The starting design is a nanobody that sits against a largely helical face of a bacterial DUF2017 domain-containing protein. Every structure and binding outcome described here is a computer prediction, not a measurement.

Target sequence: MELDEWLADTDALAALDAAYAAAWEATDSELLALCRDRMAMLLRHQPTLDSLTDDDRRELSAWPTSTTLTDVQRAALDFTEQYVVDVSSLTDAHADALRAHLDDSAFATFVNALLVIEQRMSLELVLGGVL

Starting nanobody: QVQLVESGGGSVQPGGSLRLSCVVSGYTFSLVLKGWFRQVPGKGLEWVSGILARIGITYYADSVKGRFTISQDNAKNTVYLQMNSLKPEDTAMYYCAALARLKKKGEYGPYWGKGTQVTVSS

Modelled complex:
């Protein structure tokens, strides 16, 4: 049994693809792309990293000290960082900082989008032979 | 070290039910995909069912759709396989498997349990 047989041509892949597309349609794409790129850095997802310029990688590596990011971008990156590194360390303060900029619907949509992106990116890492 | 321990196997008559459990331990932080495989002696492994660990989407081999249900309890680090309407052809050693990203960089699965026997005979 090959690893790619875990998911090939399954209802799970179709459902994941639909969830992925819906997440991008429902969420601020610029904000989500920033967090997707930071997530790829944290997870070492090389296909996403290869699409970034050296300047983008440098800025995202130093995001806590960046002078060009907006308050909502910084709140979203902080939330994403804690979510990816150690979800058990995610606090109400992290969520409240982001909810200061996003209404309840936008916040829920953003969190759902992070979950879907992480699931897809993680599957690509473990199933794609890029270990 | 990641360990998977299956339980719940046994002998039943056709039409019976069993529930398999698999406890995952070893401080993996990022379970990605969990699933069940089975092996009849002298044959290769057959994939049975899987669950996307983060978003909970389940999927099944055609031979078990409608009869088997995979589920997870992440608080207990446990994955389950409820097997209903069992048939003699379901007789096999059942293995729990996980694809995981360990906290240690660069270590990935698949990781396998030692298996639990399911026997369906009249």
């Amino acid at each position: 049994m090959e690893l790619d047989e875990w998911l090939a041509d399954t209802d799970a892949l179709a459902a994941l693809d639909a969830a992925y597309a819906a997440a991008w349609e429902a969420t601020d794409s610029e904000l989500l792309a920033l967090c997707r790129d930071r997530m790829a850095m944290l997870l070492r997802h090389q296909p996403t990293l290869d699409s970034l310029t050296d300047d983008d990688r440098r800025e995202l590596s130093a995001w806590p000290t960046s002078t060009t990011l907006t308050d909502v971008q910084r709140a979203a990156l902080d939330f994403t960082e804690q979510y990816v590194v150690d979800v058990s360390s995610l606090t109400d303060a992290h969520a409240d900082a982001l909810r200061a900029h996003l209404d309840d619907s936008a916040f829920a949509t953003f969190v759902n989008a992070l979950l879907v992106i992480e699931q897809r990116m993680s599957l690509e890492l473990v199933l794609g032979g890029v270990l | 070290q990641v360990q998977l321990v299956e339980s719940g196997g046994g002998s039943v008559q056709p039409g019976g039910s069993l529930r398999l459990s698999c406890v995952v331990s070893g401080y993996t932080f990022s379970l990605v995909l969990k699933g069940w495989f089975r092996q009849v002696p002298g044959k290769g492994l057959e994939w049975v069912s899987g669950i996307l660990a983060r978003i909970g989407i389940t999927y099944y081999a055609d031979s078990v759709k409608g009869r088997f249900t995979i589920s997870q309890d992440n608080a207990k680090n446990t994955v389950y396989l409820q097997m209903n309407s069992l048939k003699p052809e379901d007789t096999a050693m059942y293995y729990c498997a996980a694809l995981a990203r360990l906290k240690k960089k660069g270590e990935y699965g698949p990781y396998w349990g030692k298996g639990t026997q399911v026997t369906v005979s009249s």

Numbering runs sequentially along each chain. The nanobody's Leu33, Phe37, Tyr59, Ala97 and Leu99 gather around target Trp6, while the backbones of its Val32, Arg54 and Ile55 hydrogen-bond to target Gln119. Each mutant is made from, and compared with, the best design so far, called the parent.

The first mutant combines L33G, R54Y and Y59F. Leu33 in CDR1 rests on target Trp6. In CDR2, Arg54 forms a salt bridge with target Glu118, and Tyr59 hydrogen-bonds to the Trp6 backbone. Predicted binding is far weaker, and no reliable pose emerges. A hydrophobic side chain, a charge and a hydroxyl vanish together, so any of them could be responsible.

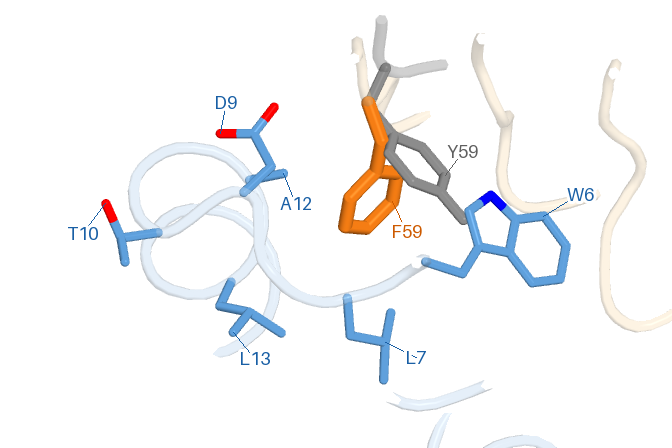
Y59F beside target Trp6, Leu7, Thr10 and Ala12, with the old side chain gray, the new one orange and target residues blue. Throughout, dashed lines are the polar contacts of just the one model drawn; only those that persist from model to model count as bonds in the text.

Next come G35D, R54E and Y59H, altering the same two CDR2 contacts and a glycine that grazes target Trp6. This mutant comes out far behind in the prediction, with its placement uncertain. Glutamate may be repelled by target Glu118, and aspartate may be costly to bury near a tryptophan.

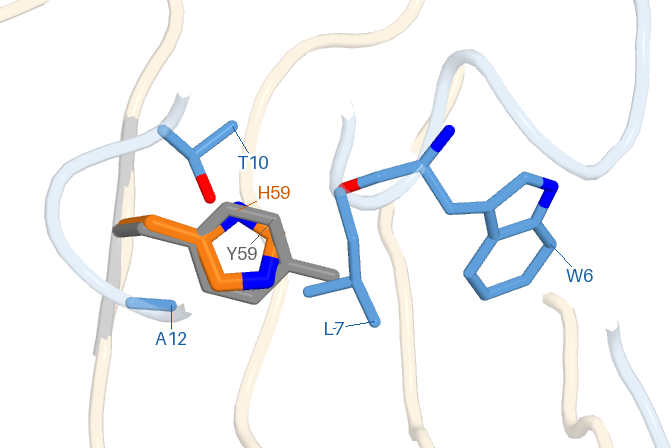
Y59H laid onto the parent's pose, with target Trp6, Leu7, Thr10 and Ala12.

In CDR3, L99Q, Y108F and P110I replace a leucine on target Trp6, a tyrosine on target Val126 and a proline with no lasting contact. The modelled interface deteriorates sharply. There is no dependable structure to inspect, though polar glutamine is plausibly a poor substitute for leucine in this greasy spot.

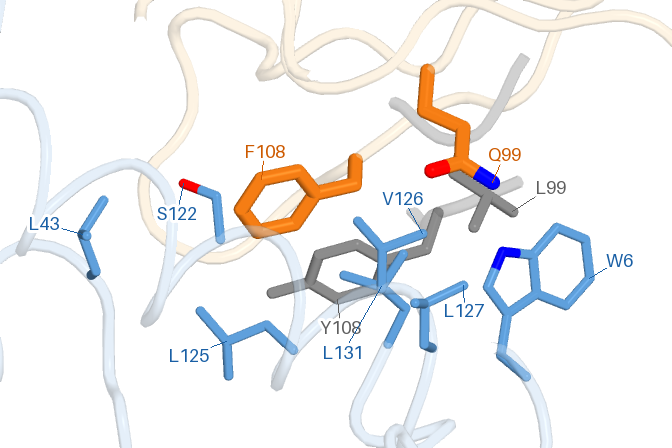
Y108F and L99Q with target Trp6, Leu125, Val126 and Leu127.

L52N, I57A and Y108W alter the side chains that meet target Leu16 and Gln119, Ala12 and Ala15, and Val126, respectively. The set is expected to reduce affinity greatly, and it yields no clear binding mode. The two CDR2 changes strip away hydrophobic surface, which may be the problem.

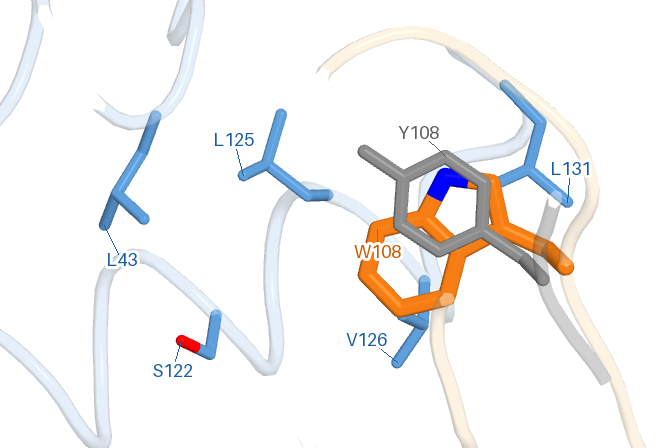
Y108W superimposed on the parent's pose, near target Ser122, Leu125 and Val126.

Another mutant carries G35N, L52Y and Y108F, at positions facing target Trp6, Leu16 and Val126. The modelled interaction gets much weaker, and the nanobody cannot be placed with confidence. Crowding by the larger residues at 35 and 52 is one possible cause.

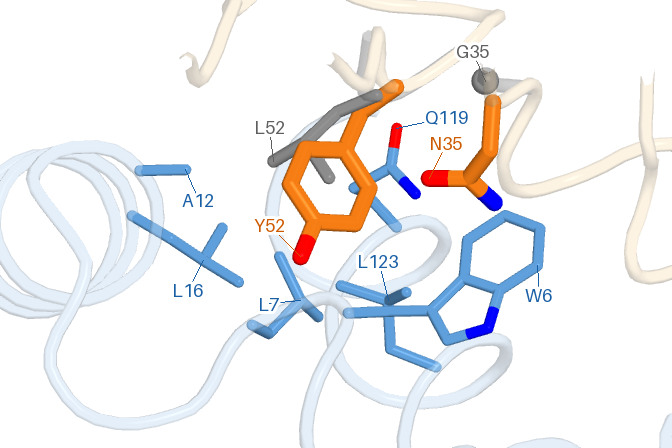
L52Y and G35N laid onto the parent's pose, with target Trp6, Leu16, Gln119 and Leu123.

F29Y, V32T and R54Y follow. Binder Phe29 has no regular partner, Val32 lies against target Ser122, Leu123 and Val126, and Arg54 pairs with target Glu118. Predicted binding is much weaker, without a trustworthy pose. Adding a hydroxyl to a mostly nonpolar patch and removing a salt bridge could both contribute.

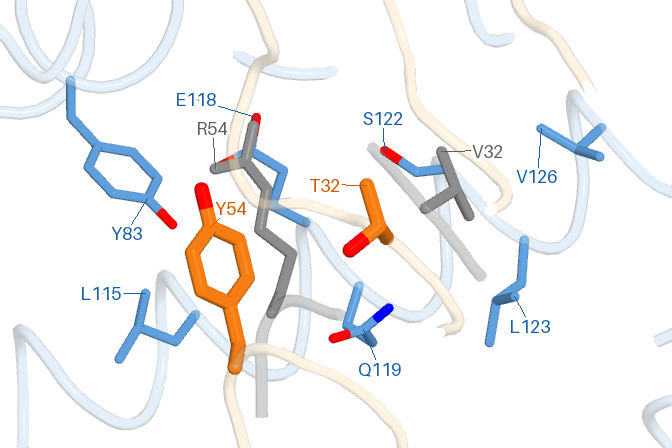
R54Y and V32T with target Glu118, Gln119, Ser122 and Val126.

With F29D, I55L and R101E, the main contact at stake is Ile55, on target Leu115, Val116 and Gln119; binder Arg101 only brushes target Leu43. The mutant comes out behind in the prediction, so the starting design remains the parent. Leu55 keeps the isoleucine's contacts, but Asp29 lands near target Asp86, suggesting charge repulsion.

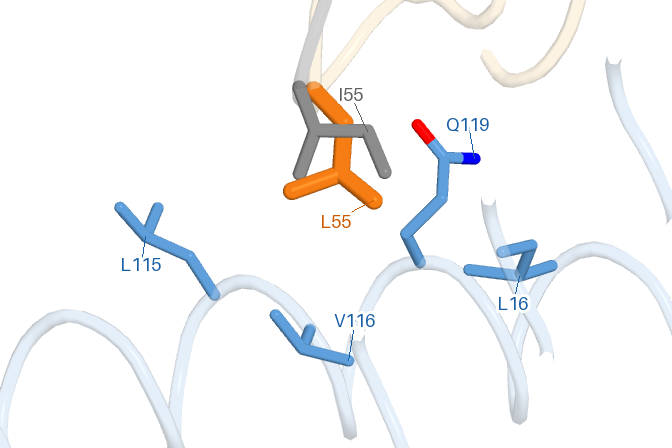
I55L among target Leu16, Leu115, Val116 and Gln119.

S30R, V32I and G106L change two residues without stable contacts, along with the valine on target Ser122, Leu123 and Val126. The modelled interface improves, and this becomes the parent. Arg30 hydrogen-bonds to target Tyr83 and forms a salt bridge with Glu118. Ile32 keeps the backbone bond to target Gln119, and Leu106 reaches target Arg44. A long, positive side chain beside a glutamate is an appealing explanation, though the three changes cannot be separated.

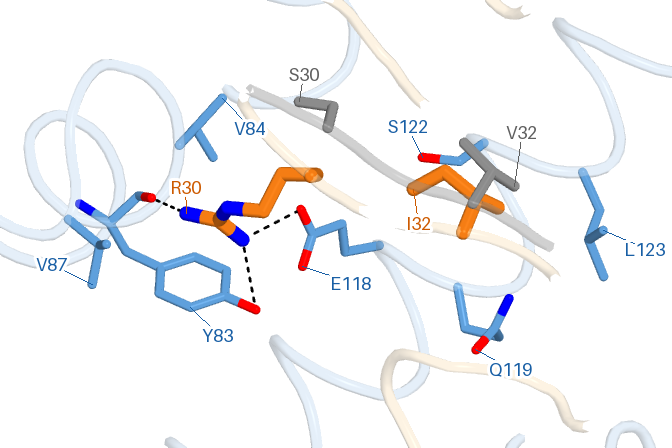
V32I and S30R with target Tyr83, Glu118, Gln119 and Ser122.

F29L, K34I and R54Q are made in this new parent, where Phe29 lies on target Val84, Val85 and Asp86, Lys34 skims target Trp6, and Arg54 leans on target Glu118 and Gln119. Predicted binding is about the same, and the parent stays. Leu29 loses its contacts, while Gln54 hydrogen-bonds to both of the arginine's partners. In this setting, a neutral polar side chain seems able to serve at 54.

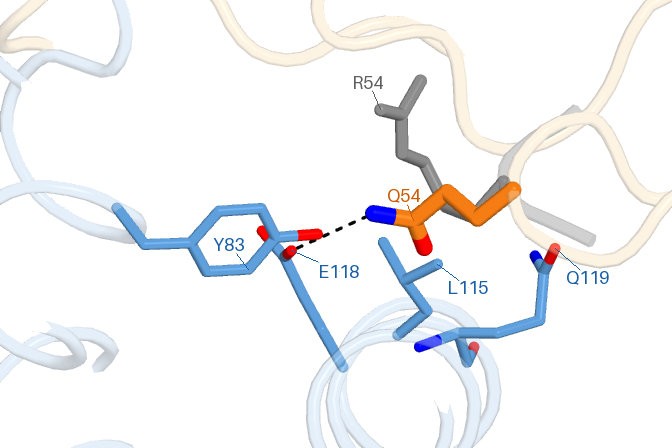
R54Q with target Tyr83, Leu115, Glu118 and Gln119.

F29L appears again, now with A53T and L99H. The binder's Ala53 backbone bonds to target Gln119, and Leu99 touches target Val126. The modelled interaction gets far weaker. Yet Thr53 keeps the bond, His99 adds target Leu3 and Trp6, and Leu29 disengages just as before. The contacts do not explain the drop.

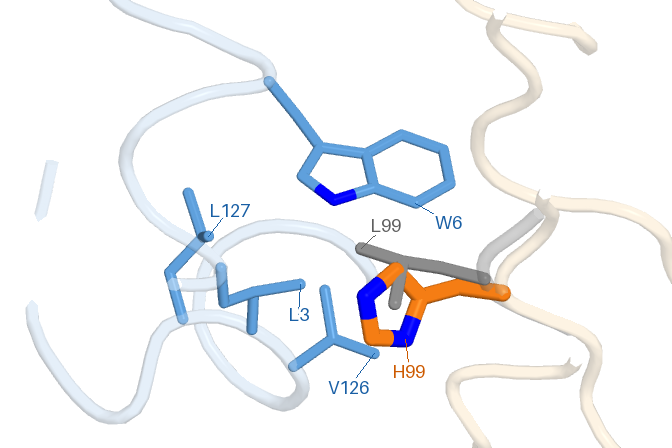
L99H with target Leu3, Trp6, Val126 and Leu127.

K34A, L99Y and K103E replace that same leucine and two lysines in glancing contact with target Trp6 and Asp86. Predicted binding is stronger, and all three are carried forward. Tyr99 spans target Leu3, Trp6 and Val126, Ala34 makes no steady contact, and Glu103 sits near the like charge of target Asp86. The large ring may suit this hydrophobic patch, but histidine reached the same residues in a mutant that fared poorly, so reach alone is not the explanation.

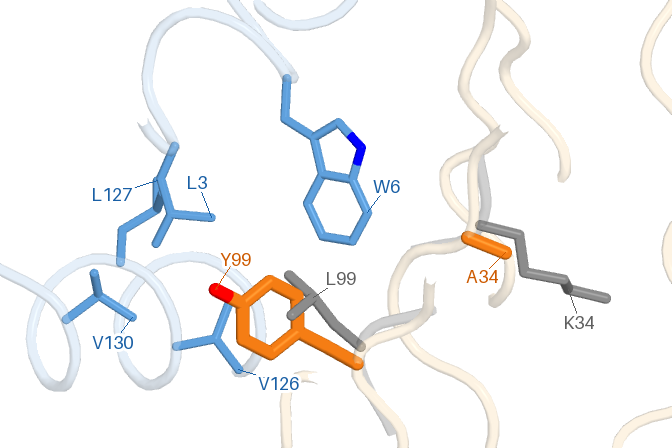
L99Y and K34A with target Leu3, Trp6, Val126 and Leu127.

The next changes are R54S, I55Q and R101F. Both arginines now form salt bridges with target Glu118, and Ile55 covers target Leu115 and Val116. A large loss of affinity is expected, and the pose is unresolved. Removing two positive charges while making a hydrophobic contact polar probably costs too much.

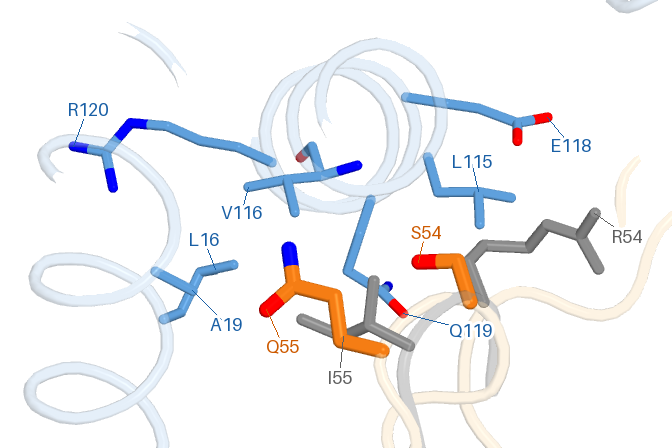
I55Q and R54S placed on the parent's pose, with target Leu115, Val116, Glu118 and Gln119.

R30K, L52Q and R54H swap two arginines that engage target Tyr83 and Glu118, plus the leucine on target Leu16 and Gln119. The modelled interface deteriorates badly. Lys30 retains its salt bridge, but His54 has none and Gln52 makes only faint contact. The nanobody shifts and its residues 32 and 53 lose their backbone bonds to target Gln119, hinting that CDR2 side chains help hold those bonds in register.

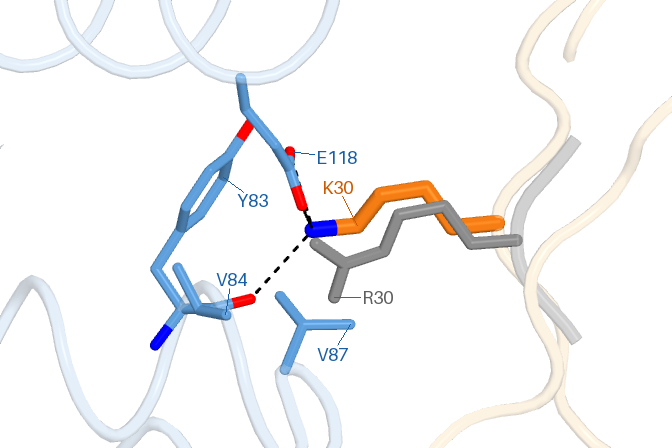
R30K with target Tyr83, Val84, Val87 and Glu118.

Of the residues replaced by A53S, K104G and P110L, only Ala53 has a steady contact, its backbone bond to target Gln119. This mutant comes out ahead in the prediction and takes over as parent. Ser53 keeps the bond, Gly104 makes a backbone-to-backbone hydrogen bond with target Val85, and Leu110 lightly meets target Met1 and Trp6. Glycine's flexibility may let CDR3 approach more closely, although contacts also come and go elsewhere.

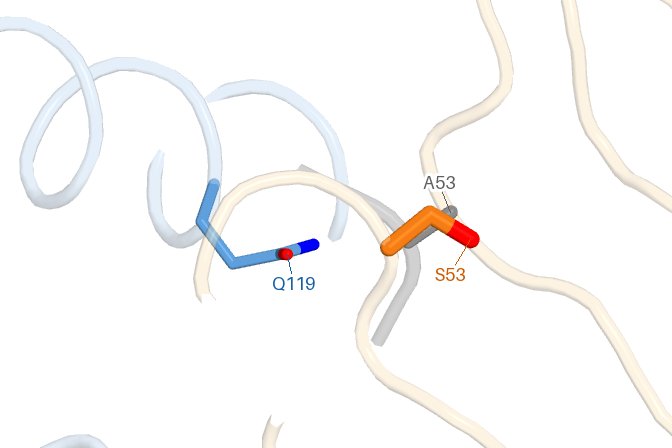
A53S beside target Gln119.

I57Y, A97M and A98I enlarge the isoleucine on target Ala12 and Ala15 and two alanines by target Trp6. The modelled interaction is essentially unchanged, so none is kept. Tyr57 adds a hydrogen bond to target Asp11 and Met97 stays on Trp6, but binder Leu52 leaves target Leu16. Gains and losses may cancel.

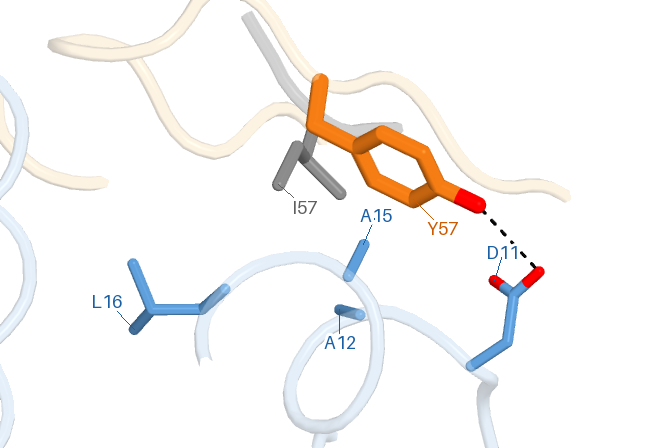
I57Y with target Asp11, Ala12, Ala15 and Leu16.

Then come I32A, R54Y and Y108W. Ile32 and Tyr108 both rest on target Ser122 and Val126, the tyrosine also hydrogen-bonding to that serine, while Arg54 pairs with target Glu118. In the prediction, the mutant falls far behind. Ala32 keeps only its backbone bond, Tyr54 trades the salt bridge for a hydrogen bond, and Trp108 loses the serine bond and contact with target Leu125. A looser fit along this helix is the likely cause.

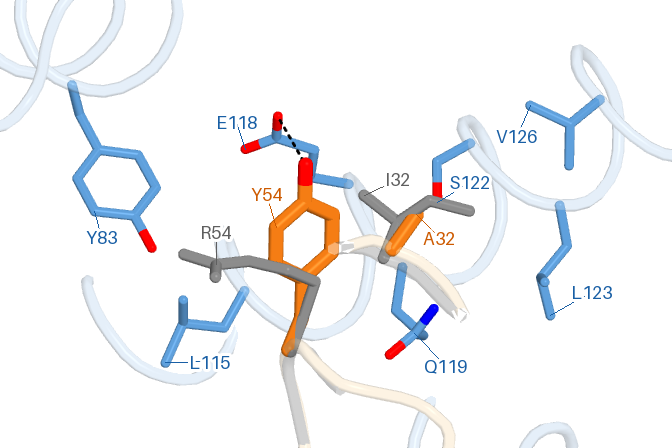
R54Y and I32A with target Glu118, Gln119, Ser122 and Val126.

R30K, Y59G and G104W involve the arginine on target Tyr83 and Glu118, the tyrosine on target Trp6, Leu7 and Ala12, and the glycine bonded to target Val85. Predicted binding is weaker. Lys30 preserves the salt bridge, and Trp104 keeps the backbone bond, so that bond does not require glycine. Gly59 gives up nearly everything the tyrosine did, making it the likeliest culprit.

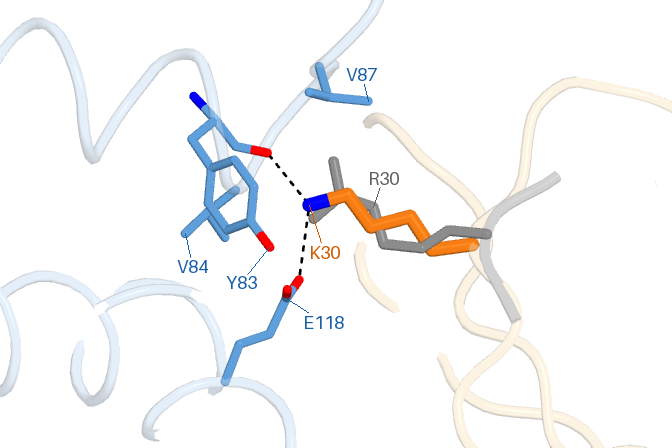
R30K near target Tyr83, Val84, Val87 and Glu118.

I32H, R101K and E103V replace the isoleucine on target Ser122 and Val126, an arginine bonded to the target's Val84 backbone, and a glutamate against target Asp86 and Val87. Together they are expected to reduce affinity severely, and no convincing pose is found. Histidine may fit the helix poorly, and the CDR3 changes may break hydrogen bonds.

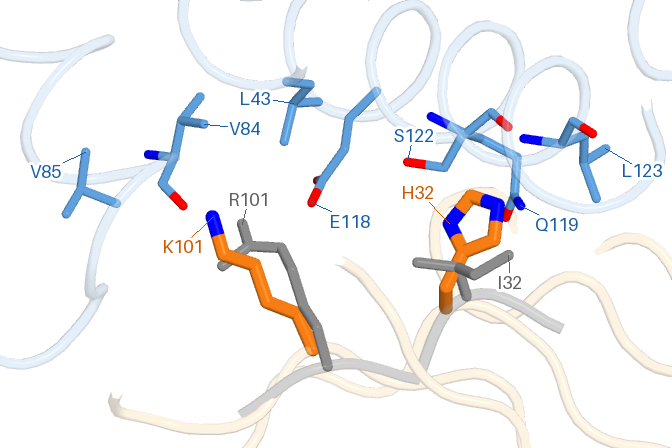
I32H and R101K overlaid on the parent's pose, with target Val84, Glu118, Gln119 and Ser122.

The best design overall carries S30R, V32I, K34A, A53S, L99Y, K103E, K104G, G106L and P110L. Its predicted binding is far stronger than the starting design's, and its interface is modelled with confidence.

Final nanobody: QVQLVESGGGSVQPGGSLRLSCVVSGYTFRLILAGWFRQVPGKGLEWVSGILSRIGITYYADSVKGRFTISQDNAKNTVYLQMNSLKPEDTAMYYCAAYARLEGKLEYGLYWGKGTQVTVSS

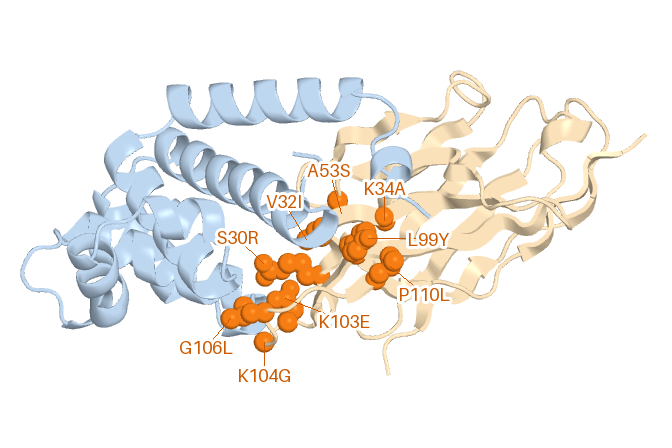
The whole final complex, with the target pale blue, the binder pale orange and side chains that differ from the start as orange spheres.

The predictions favor a binder that surrounds target Trp6 with aromatic and nonpolar side chains, here Leu33, Phe37, Trp47, Tyr59 and Tyr99. They also favor backbone hydrogen bonds from binder positions 32, 53, 54 and 55 to target Gln119, supported by aliphatic residues at 32, 52 and 55, with Tyr108 further along the target helix. Target Tyr83 and Glu118 suit long hydrogen-bond donors at binder positions 30 and 54, both arginine in the best design. CDR3 extends the interface through bonds from positions 101, 103 and 104 to the target backbone at Val84, Val87 and Val85, and through Leu106 on target Leu42 and Leu43.

Because the changes came in groups, the warnings are inferences. The predictions discourage small or polar replacements at binder positions 32, 52 and 55, giving up Tyr59, enlarging Gly35, and placing acidic residues at 29 or 54.